# Mutating a minibinder against a mycobacterial ParB-like nuclease domain protein

The target, a ParB-like nuclease domain protein from Mycobacterium: MPFYWIPVADAPFPHAMRRNHTCPFALENVRRHFREFGWTPGQDTYRELYANPDFQRRARDCSAHQGSWLVALPAVESVLTCTPASTAPDEIGLLAKNSPVISALNNSDRNLALSLLDSLDPIRIFRTHDGTWLSNGQHRICAARIAGVSHIPVWWKFGVRPPDGAKPAQPTPLSPG

The starting binder: NEEIIRRIERVQERIQRAMARLKEMMMEDDDEEDDDEYDRTYRRLMRLAERLEDLQEELARRQ

The predicted pose of the binder on its target:
């Protein structure tokens, strides 16, 4: 199961967020867009909302997502660069928990890094048959966008081509065959 | 390929129904009572999206 570094600019905006998530903007986003635009608002509307400075400031102050992306992402990279793409998903999570780099982080940064390598809840991006974008990890994608990082680790399956700026996060096998 | 295309279309319909169910649950005033159903429906939507990826990949292999 390969990880890719996906440009945050190419990640979809939310389509459905858990209404009881502790992030203060998730519930408001869902209800506002449901009432105004149906349940799946247009990407341009979200893009404008997330570009708003007041919204960005409140999103950064969200207590549920306090980890630093600038600190967590290099730690995630340190695990992925040493983990072949053929590694079993549960094994990646175990390697992350045992990583000296990740273990040295403070609680918030460590929890963020571990969440990005959790095989039970990885960031995923899907395109449906009718061209709609779906994602898992919508709150983390939102937090990454507000933090201003350029790329995020996404668990990508074959059959849907990743964006042009996507880069494999894991080493290629020594023999292709 | 016609069978794979039919499977893709059926999975797409199930995706649409799951999205509609999530929308319906967001309309309800009881924010706490439906959390387990919402989570189950969300996870089902993600599994359907994964199934669709598999079918699209299979179709691409066969041309």
């Amino acid at each position: 199961m390969p990880f890719y570094w996906i440009p945050v600019a190419d990640a979809p905006f939310p389509h459905a967020m858990r209404r009881n998530h502790t992030c203060p903007f998730a519930l408001e986003n869902v209800r506002r867009h449901f009432r105004e635009f149906g349940w799946t608002p247009g990407q341009d509307t979200y893009r404008e909302l997330y570009a708003n400075p007041d919204f960005q400031r409140r999103a950064r102050d969200c207590s549920a997502h306090q980890g630093s992306w600038l600190v967590a992402l290099p730690a995630v990279e340190s695990v992925l660069t040493c983990t072949p793409a053929s590694t079993a998903p549960d094994e990646i999570g175990l390697l992350a928990k045992n990583s000296p780099v990740i273990s040295a982080l403070n609680n918030s940064d460590r929890n963020l890094a571990l969440s990005l390598l959790d095989s039970l809840d990885p960031i995923r991006i899907f395109r449906t048959h009718d061209g709609t974008w779906l994602s898992n990890g919508q709150h983390r994608i939102c937090a990454a966008r507000i933090a201003g990082v350029s790329h995020i680790p996404v668990w990508w399956k074959f059959g849907v081509r990743p964006p042009d700026g996507a880069k494999p996060a894991q080493p290629t096998p020594l023999s292709p065959g | 390929n016609e069978e794979i295309i039919r499977r893709i279309e059926r999975v797409q319909e199930r995706i649409q129904r799951a999205m509609a169910r999530l929308k319906e649950m967001m309309m309800e005033d009881d924010d706490e009572e439906d959390d387990d159903e919402y989570d189950r429906t969300y996870r089902r939507l993600m599994r359907l999206a994964e199934r669709l990826e598999d079918l699209q990949e299979e179709l691409a292999r066969r041309q």

The binder has two helices joined by an acidic loop. Its first helix runs from target H129 and D130 toward target F34 and W39, and its loop lies beside target R19. The second helix passes target M17 and R18, crosses strands carrying R124, F126 and L134, and ends near target K157 and F158. Every structure and outcome here is computed from modelled interfaces, not measured.

Variant 1. The first helix takes Q to S at position 16 and K to L at position 23. Q16 grazes target D130, while K23 rests on target F34 and W39. With both in place, the binder is predicted to roughly match the running best, which remains the starting design. Neither new residue holds a steady contact, suggesting that the original contacts contribute little.

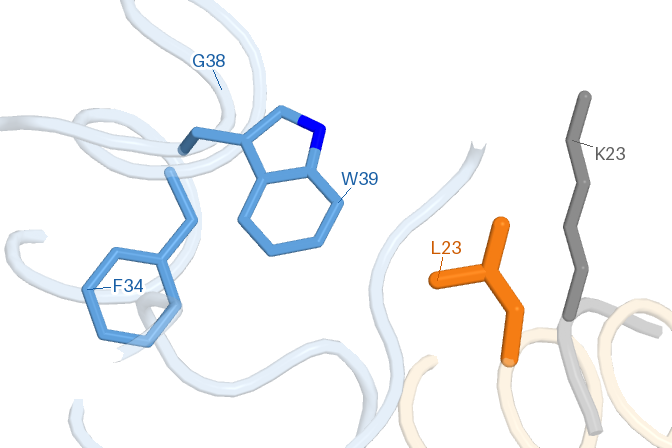
K to L at binder position 23 near target F34 and W39, with the old side chain gray, the new one orange and target residues blue. The close-ups each come from a single predicted structure, whose polar contacts are dashed; only those that persist from model to model count as bonds in the text.

Variant 2. The mutations are Q to K at position 12, K to Q at 23, D to W at 31 and E to L at 53. Q12 hydrogen-bonds to target H129 and D130, K23 touches target F34 and W39, and the D31 backbone bonds to target R19. E53 pairs with target R124 and lies against F126 and K157. Following these changes, the binder is expected to bind more weakly. No reliable pose emerges, so the cause cannot be traced.

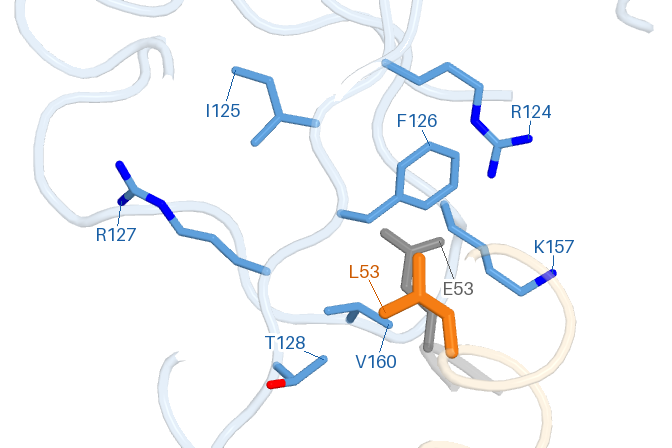
E to L at binder position 53, with target R124, F126 and K157.

Variant 3. This combines D to G at position 34, D to E at 35, Y to F at 38 and E to L at 53. Loop residue D34 has no lasting contact. In the second helix, D35 and E53 form salt bridges with target R19 and R124 respectively, and Y38 lies on target M17 and R18, bonding to the M17 backbone. With all four in place, predicted binding falls, and the pose is uncertain. Both this variant and the previous one remove the E53 charge, a possible but unisolated cause.

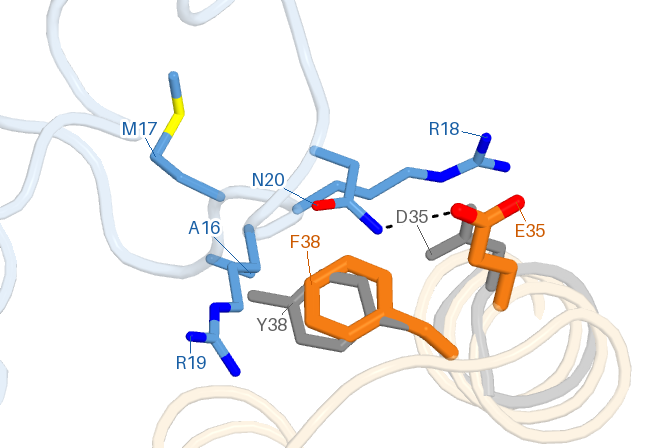
Y to F at binder position 38 and D to E at 35, with target M17, R18 and R19.

Variant 4. The mutation is E to I at position 57, late in the second helix, where glutamate leans on target F158. On this prediction, it would make binding stronger, and the variant becomes the running best. I57 packs against target K157, G159 and V160, and binder E53 also reaches V160. A branched hydrocarbon probably suits valine and the nonpolar stem of lysine better than a carboxylate does.

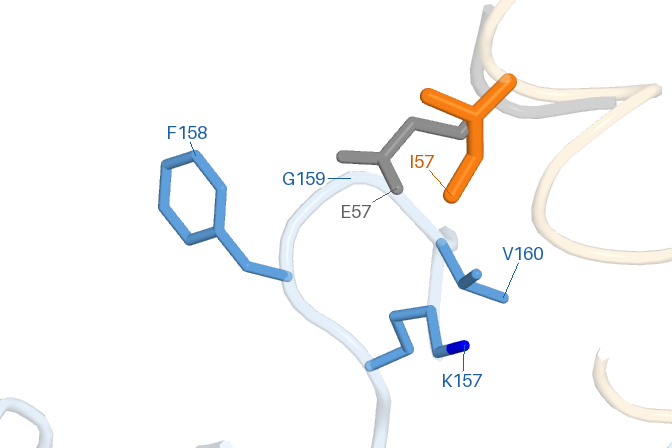
E to I at binder position 57, beside target K157, F158, G159 and V160.

Variant 5. D to S at position 39 replaces a second-helix residue that forms a salt bridge with target R18. Applied to the running best, it is about binding-neutral in the model and is not kept. Serine only brushes R18. The ion pair seems dispensable, perhaps because water competes well for both charges.

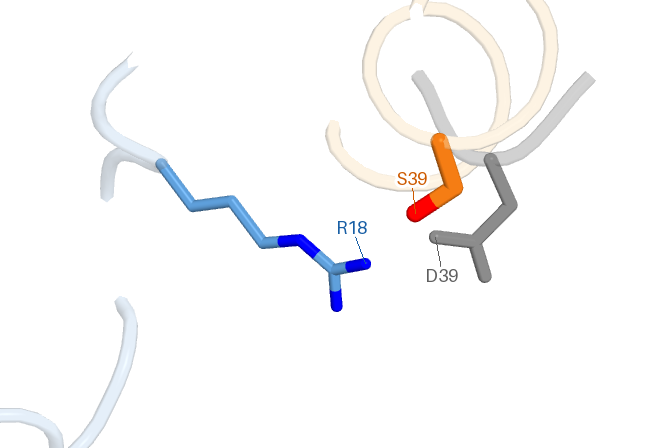
D to S at binder position 39, facing target R18.

Variant 6. L to K at position 22 alters a first-helix residue that now sits against target A16. With lysine in place, the binder is predicted to underperform the running best, so leucine stays. K22 still touches A16, but binder Q12 loses its hydrogen bonds and binder L45 leaves target L134. A charge at this nonpolar contact may shift how both helices sit.

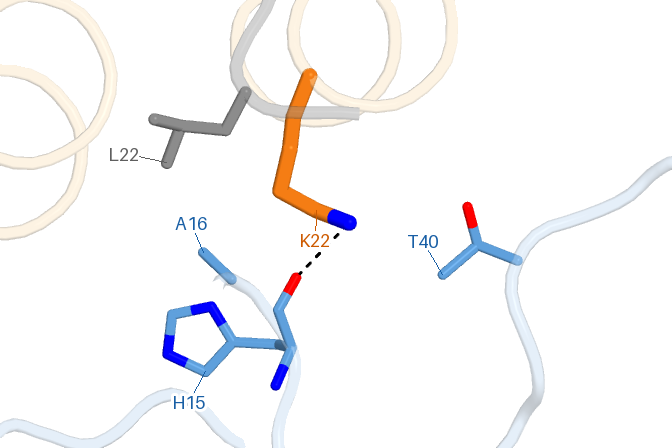
L to K at binder position 22, near target H15, A16 and T40.

Variant 7. The mutations are I to L at position 8, I to A at 15, Y to I at 38 and M to S at 46. In the first helix, I8 touches target H129 and I15 skims T128 and L134. In the second, Y38 covers target M17 and R18, and M46 meets S135 and N136. Following these changes, the binder is expected to bind far more weakly. The model finds no dependable pose. Three side chains shrink, so lost packing is plausible, though no single mutation can be blamed.

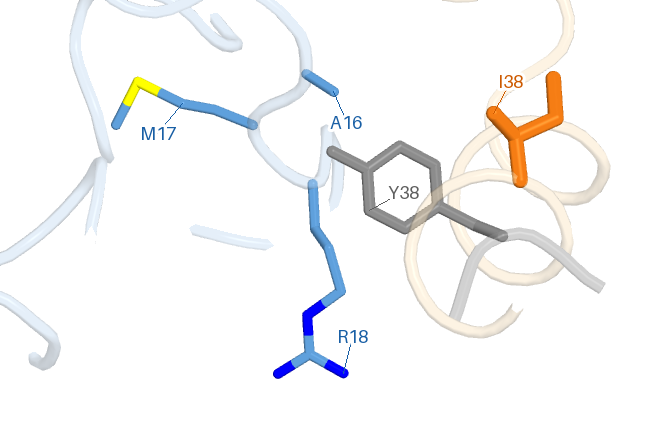
Y to I at binder position 38, with target A16, M17 and R18.

Variant 8. M to Q at position 26 accompanies Y to F at 38. M26, late in the first helix, packs on target F34 and W39, while Y38 donates a hydrogen bond to the target M17 backbone. With the pair in place, predicted binding rises, and both join I57 in the running best. Q26 moves onto target A16 and bonds to the M17 backbone, while F38 covers target A16 through R18. Glutamine may take over the hydroxyl's polar role, but the gain belongs to the pair.

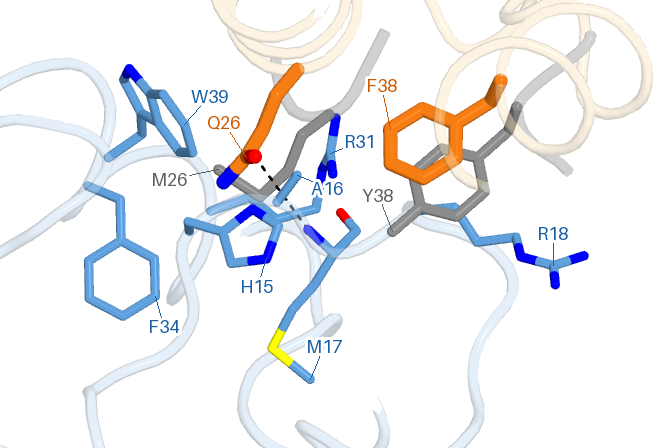
M to Q at binder position 26 and Y to F at 38, with target A16, M17, R18, F34 and W39.

Variant 9. The first helix takes M to V at position 19 and K to I at 23. M19 packs against target L134, and K23 now only grazes target W39. On this prediction, the pair would make binding weaker, and it is dropped. I23 reaches target F34, but V19 hardly meets L134, and binder M46 loses target F126 and S135. Valine's short reach is the likelier cause, although it is not tested alone.

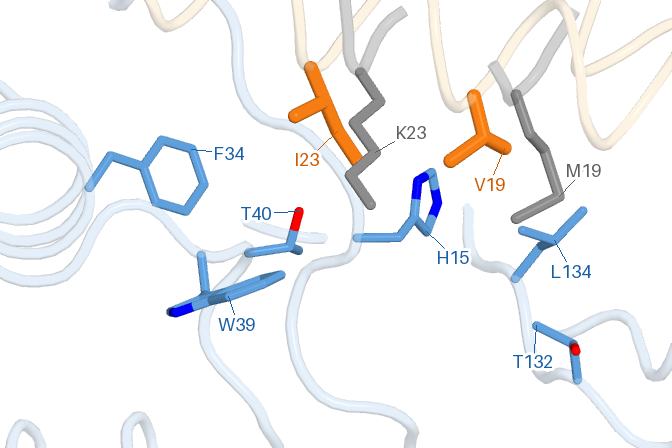
K to I at binder position 23 and M to V at 19, with target F34, W39 and L134.

Variant 10. K to R at position 23 replaces the lysine that skims target W39. Applied to the running best, it leaves modelled binding about level, and lysine stays. Arginine finds no steady partner. Together with variant 1, this suggests that position 23 is peripheral.

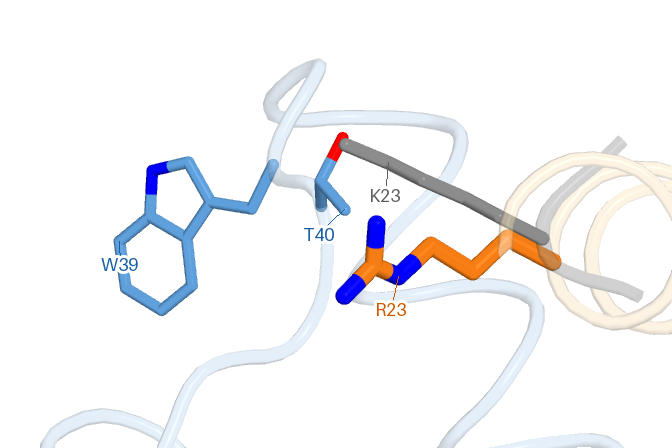
K to R at binder position 23, near target W39 and T40.

Variant 11. The mutations are Q to H at position 12 and L to A at 45. Q12 bonds to the target H129 backbone and to D130, while L45, in the second helix, rests on target L134. With both in place, the binder is predicted to underperform the running best. H12 packs along target T128 through D130 and keeps the D130 bond, but loses the backbone bond. A45 scarcely reaches L134. Either loss could matter.

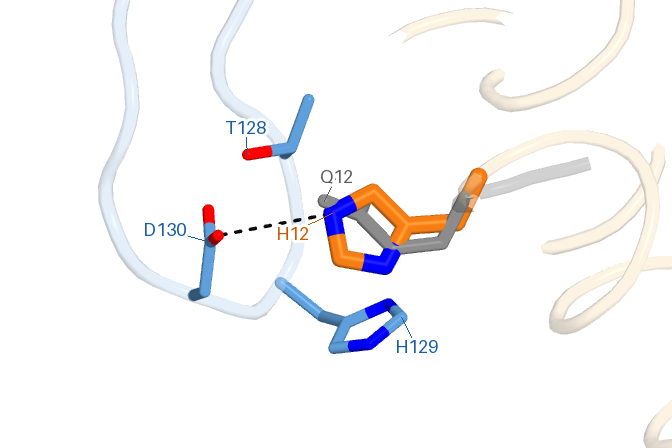
Q to H at binder position 12, beside target T128, H129 and D130.

Variant 12. Q to L at position 12 comes with E to K at 28. Q12 has its hydrogen bonds to target H129 and D130, and loop residue E28 bonds through its backbone to target R19. Following these mutations, the binder is expected to bind more weakly, so neither is kept. L12 touches target T128 and H129 but cannot make side-chain hydrogen bonds, and K28 merely brushes target R35. Leaving that polar loop without a partner may be the cost.

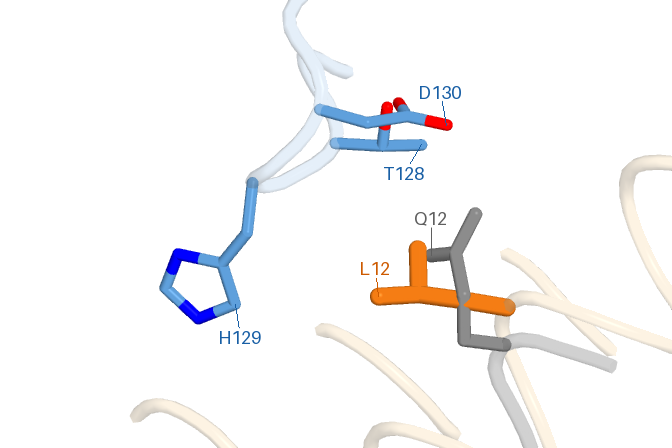
L replacing Q at binder position 12, with target T128, H129 and D130.

Variant 13. Two side chains grow: I to F at position 15 and F to W at 38. I15 lightly touches target T128 and L134, and F38 covers target A16 through R18. With the larger rings in place, predicted binding falls, and both are discarded. F15 packs on T128 and L134, and W38 keeps its predecessor's partners. However, binder Q12 leaves target H129 and binder M19 leaves L134, so the extra bulk may displace neighbours.

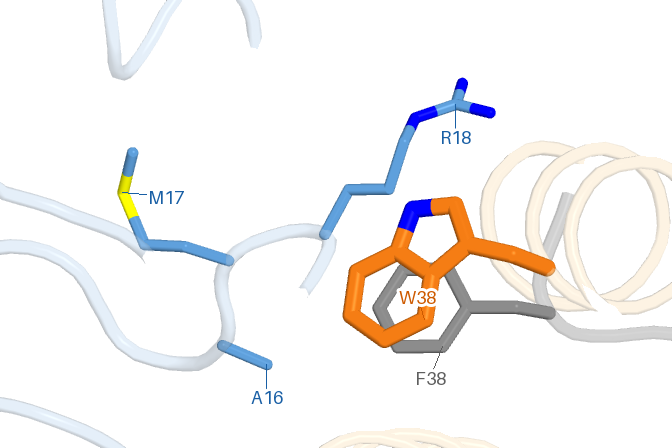
F to W at binder position 38, against target A16, M17 and R18.

Variant 14. The mutations are E to H at position 33 and F to I at 38. Loop residue E33 grazes target R19, while F38 spans target A16 through R18. On this prediction, they would make binding weaker, leaving the running best unchanged. H33 has no stable contact, and I38 touches only R19. Isoleucine probably cannot cover that stretch as a flat ring does.

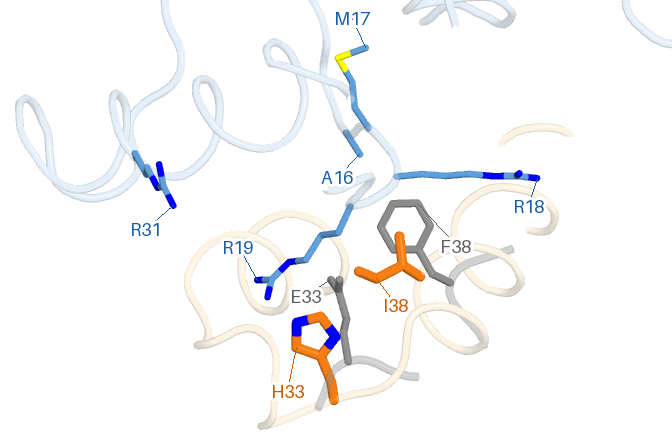
F to I at binder position 38 and E to H at 33, with target A16 through R19.

Variant 15. Q to H at position 12 now comes alone, replacing the glutamine bonded to target H129 and D130. Applied to the running best, it disfavors binding in the model and is set aside. Histidine retains the D130 bond, but the H129 backbone bond disappears, and binder L52 loses its contact with H129. Weaker engagement of H129 is a likely explanation.

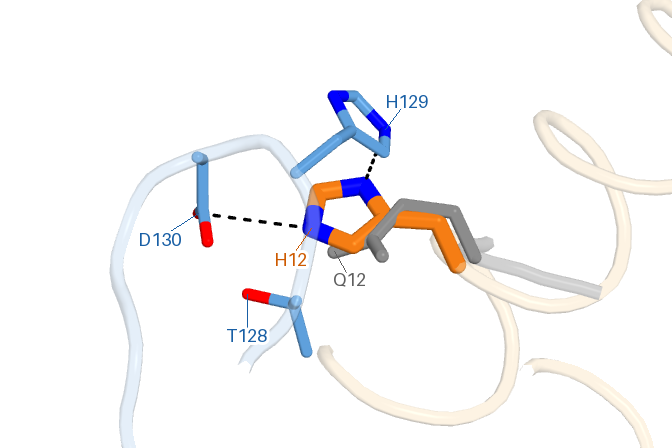
Q to H at binder position 12, near target H129 and D130.

Variant 16. M to S at position 46 changes the middle of the second helix, where methionine packs against target F126, S135 and N136. With serine in place, the binder is predicted to fall far short of the running best. S46 makes no lasting contact, and binder Y42 trades its bonds to S135 and N136 for one to target Q138. Methionine probably fills a central space that serine leaves empty, which could also help explain variant 7.

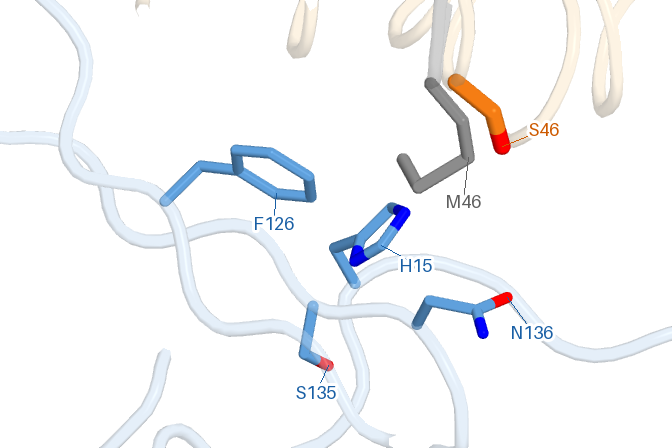
M to S at binder position 46, with target F126, S135 and N136.

Variant 17. E to R at position 28 accompanies Y to F at 42. The E28 backbone bonds to target R19. Y42, in the second helix, touches target H15 and bonds to N136 and the S135 backbone. Following these mutations, the binder is expected to bind more strongly, and both enter the running best. R28 only skims R19, while F42 packs on target H15 and Q138. The contacts do not explain the gain, but the hydroxyl's bonds appear expendable.

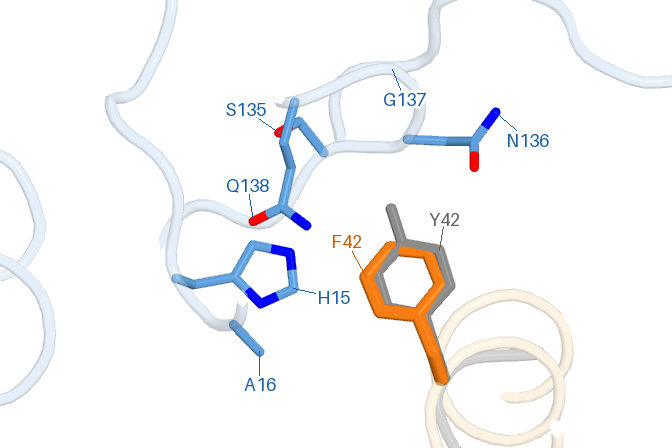
Y to F at binder position 42, with target H15, S135, N136 and Q138.

Variant 18. The mutations are Q to H at position 12, D to L at 35, F to Y at 38 and L to Y at 52. Q12 bonds to target H129 and D130, D35 now pairs with target R18, and F38 covers target A16 through R18. L52, in the second helix, rests on target T128 and H129. With all four in place, predicted binding rises, and all are carried forward. H12 bonds to D130, L35 packs on R18, and Y38 bonds to the A16 and R18 backbones. Y52 bonds to both the backbone and side chain of H129. It may supply the H129 bonding that histidine at 12 gives up, although no mutation earns the credit alone.

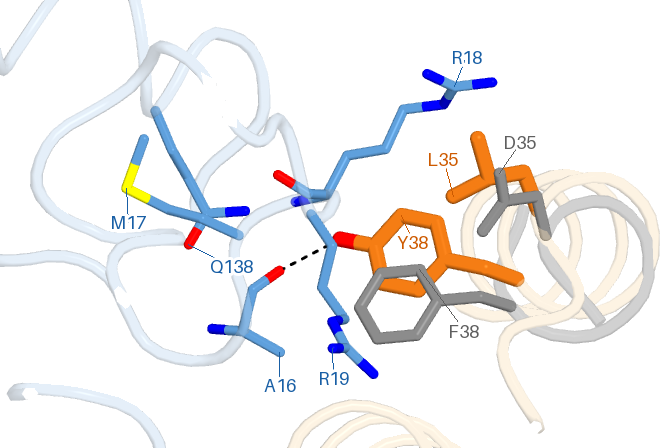
F to Y at binder position 38 and D to L at 35, with target A16, M17 and R18.

Variant 18 is the best design overall: NEEIIRRIERVHERIQRAMARLKEMQMRDDDEEDLDEYDRTFRRLMRLAERYEDLQIELARRQ

It is predicted to bind far better than the starting design, with a confidently modelled interface. It carries H12, Q26, R28, L35, F42, Y52 and I57, and position 38 has returned to tyrosine.

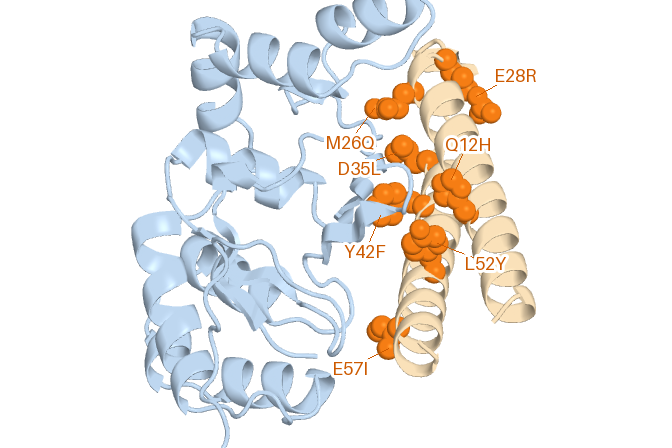
The final complex, with the target pale blue, the binder pale orange and side chains that differ from the start as orange spheres.

For this target, the predictions favor a long nonpolar side chain at binder position 46, against target F126, S135 and N136, and a branched hydrophobic one at 57, beside target K157 and V160. Single mutations support both, along with leucine over lysine at 22. Combined mutations suggest keeping binder M19 and L45 on target L134, and phenylalanine or tyrosine at 38 along target A16 through R18. The favored design also places binder Q26 at the target M17 backbone and a phenylalanine at 42 near target N136.

Target H129 and D130 appear to want hydrogen-bond partners, either binder Q12 or H12 accompanied by Y52. Binder E50, E53 and D54 complement target R124 and K157, though none is tested alone, whereas positions 16, 23 and 39 seem more forgiving. The predictions argue against shrinking position 46, charging 22 or introducing histidine alone at 12. More tentatively, they disfavor short side chains at 19 and 45, extra bulk at 15 and 38, isoleucine at 38, and removing the acid at 53.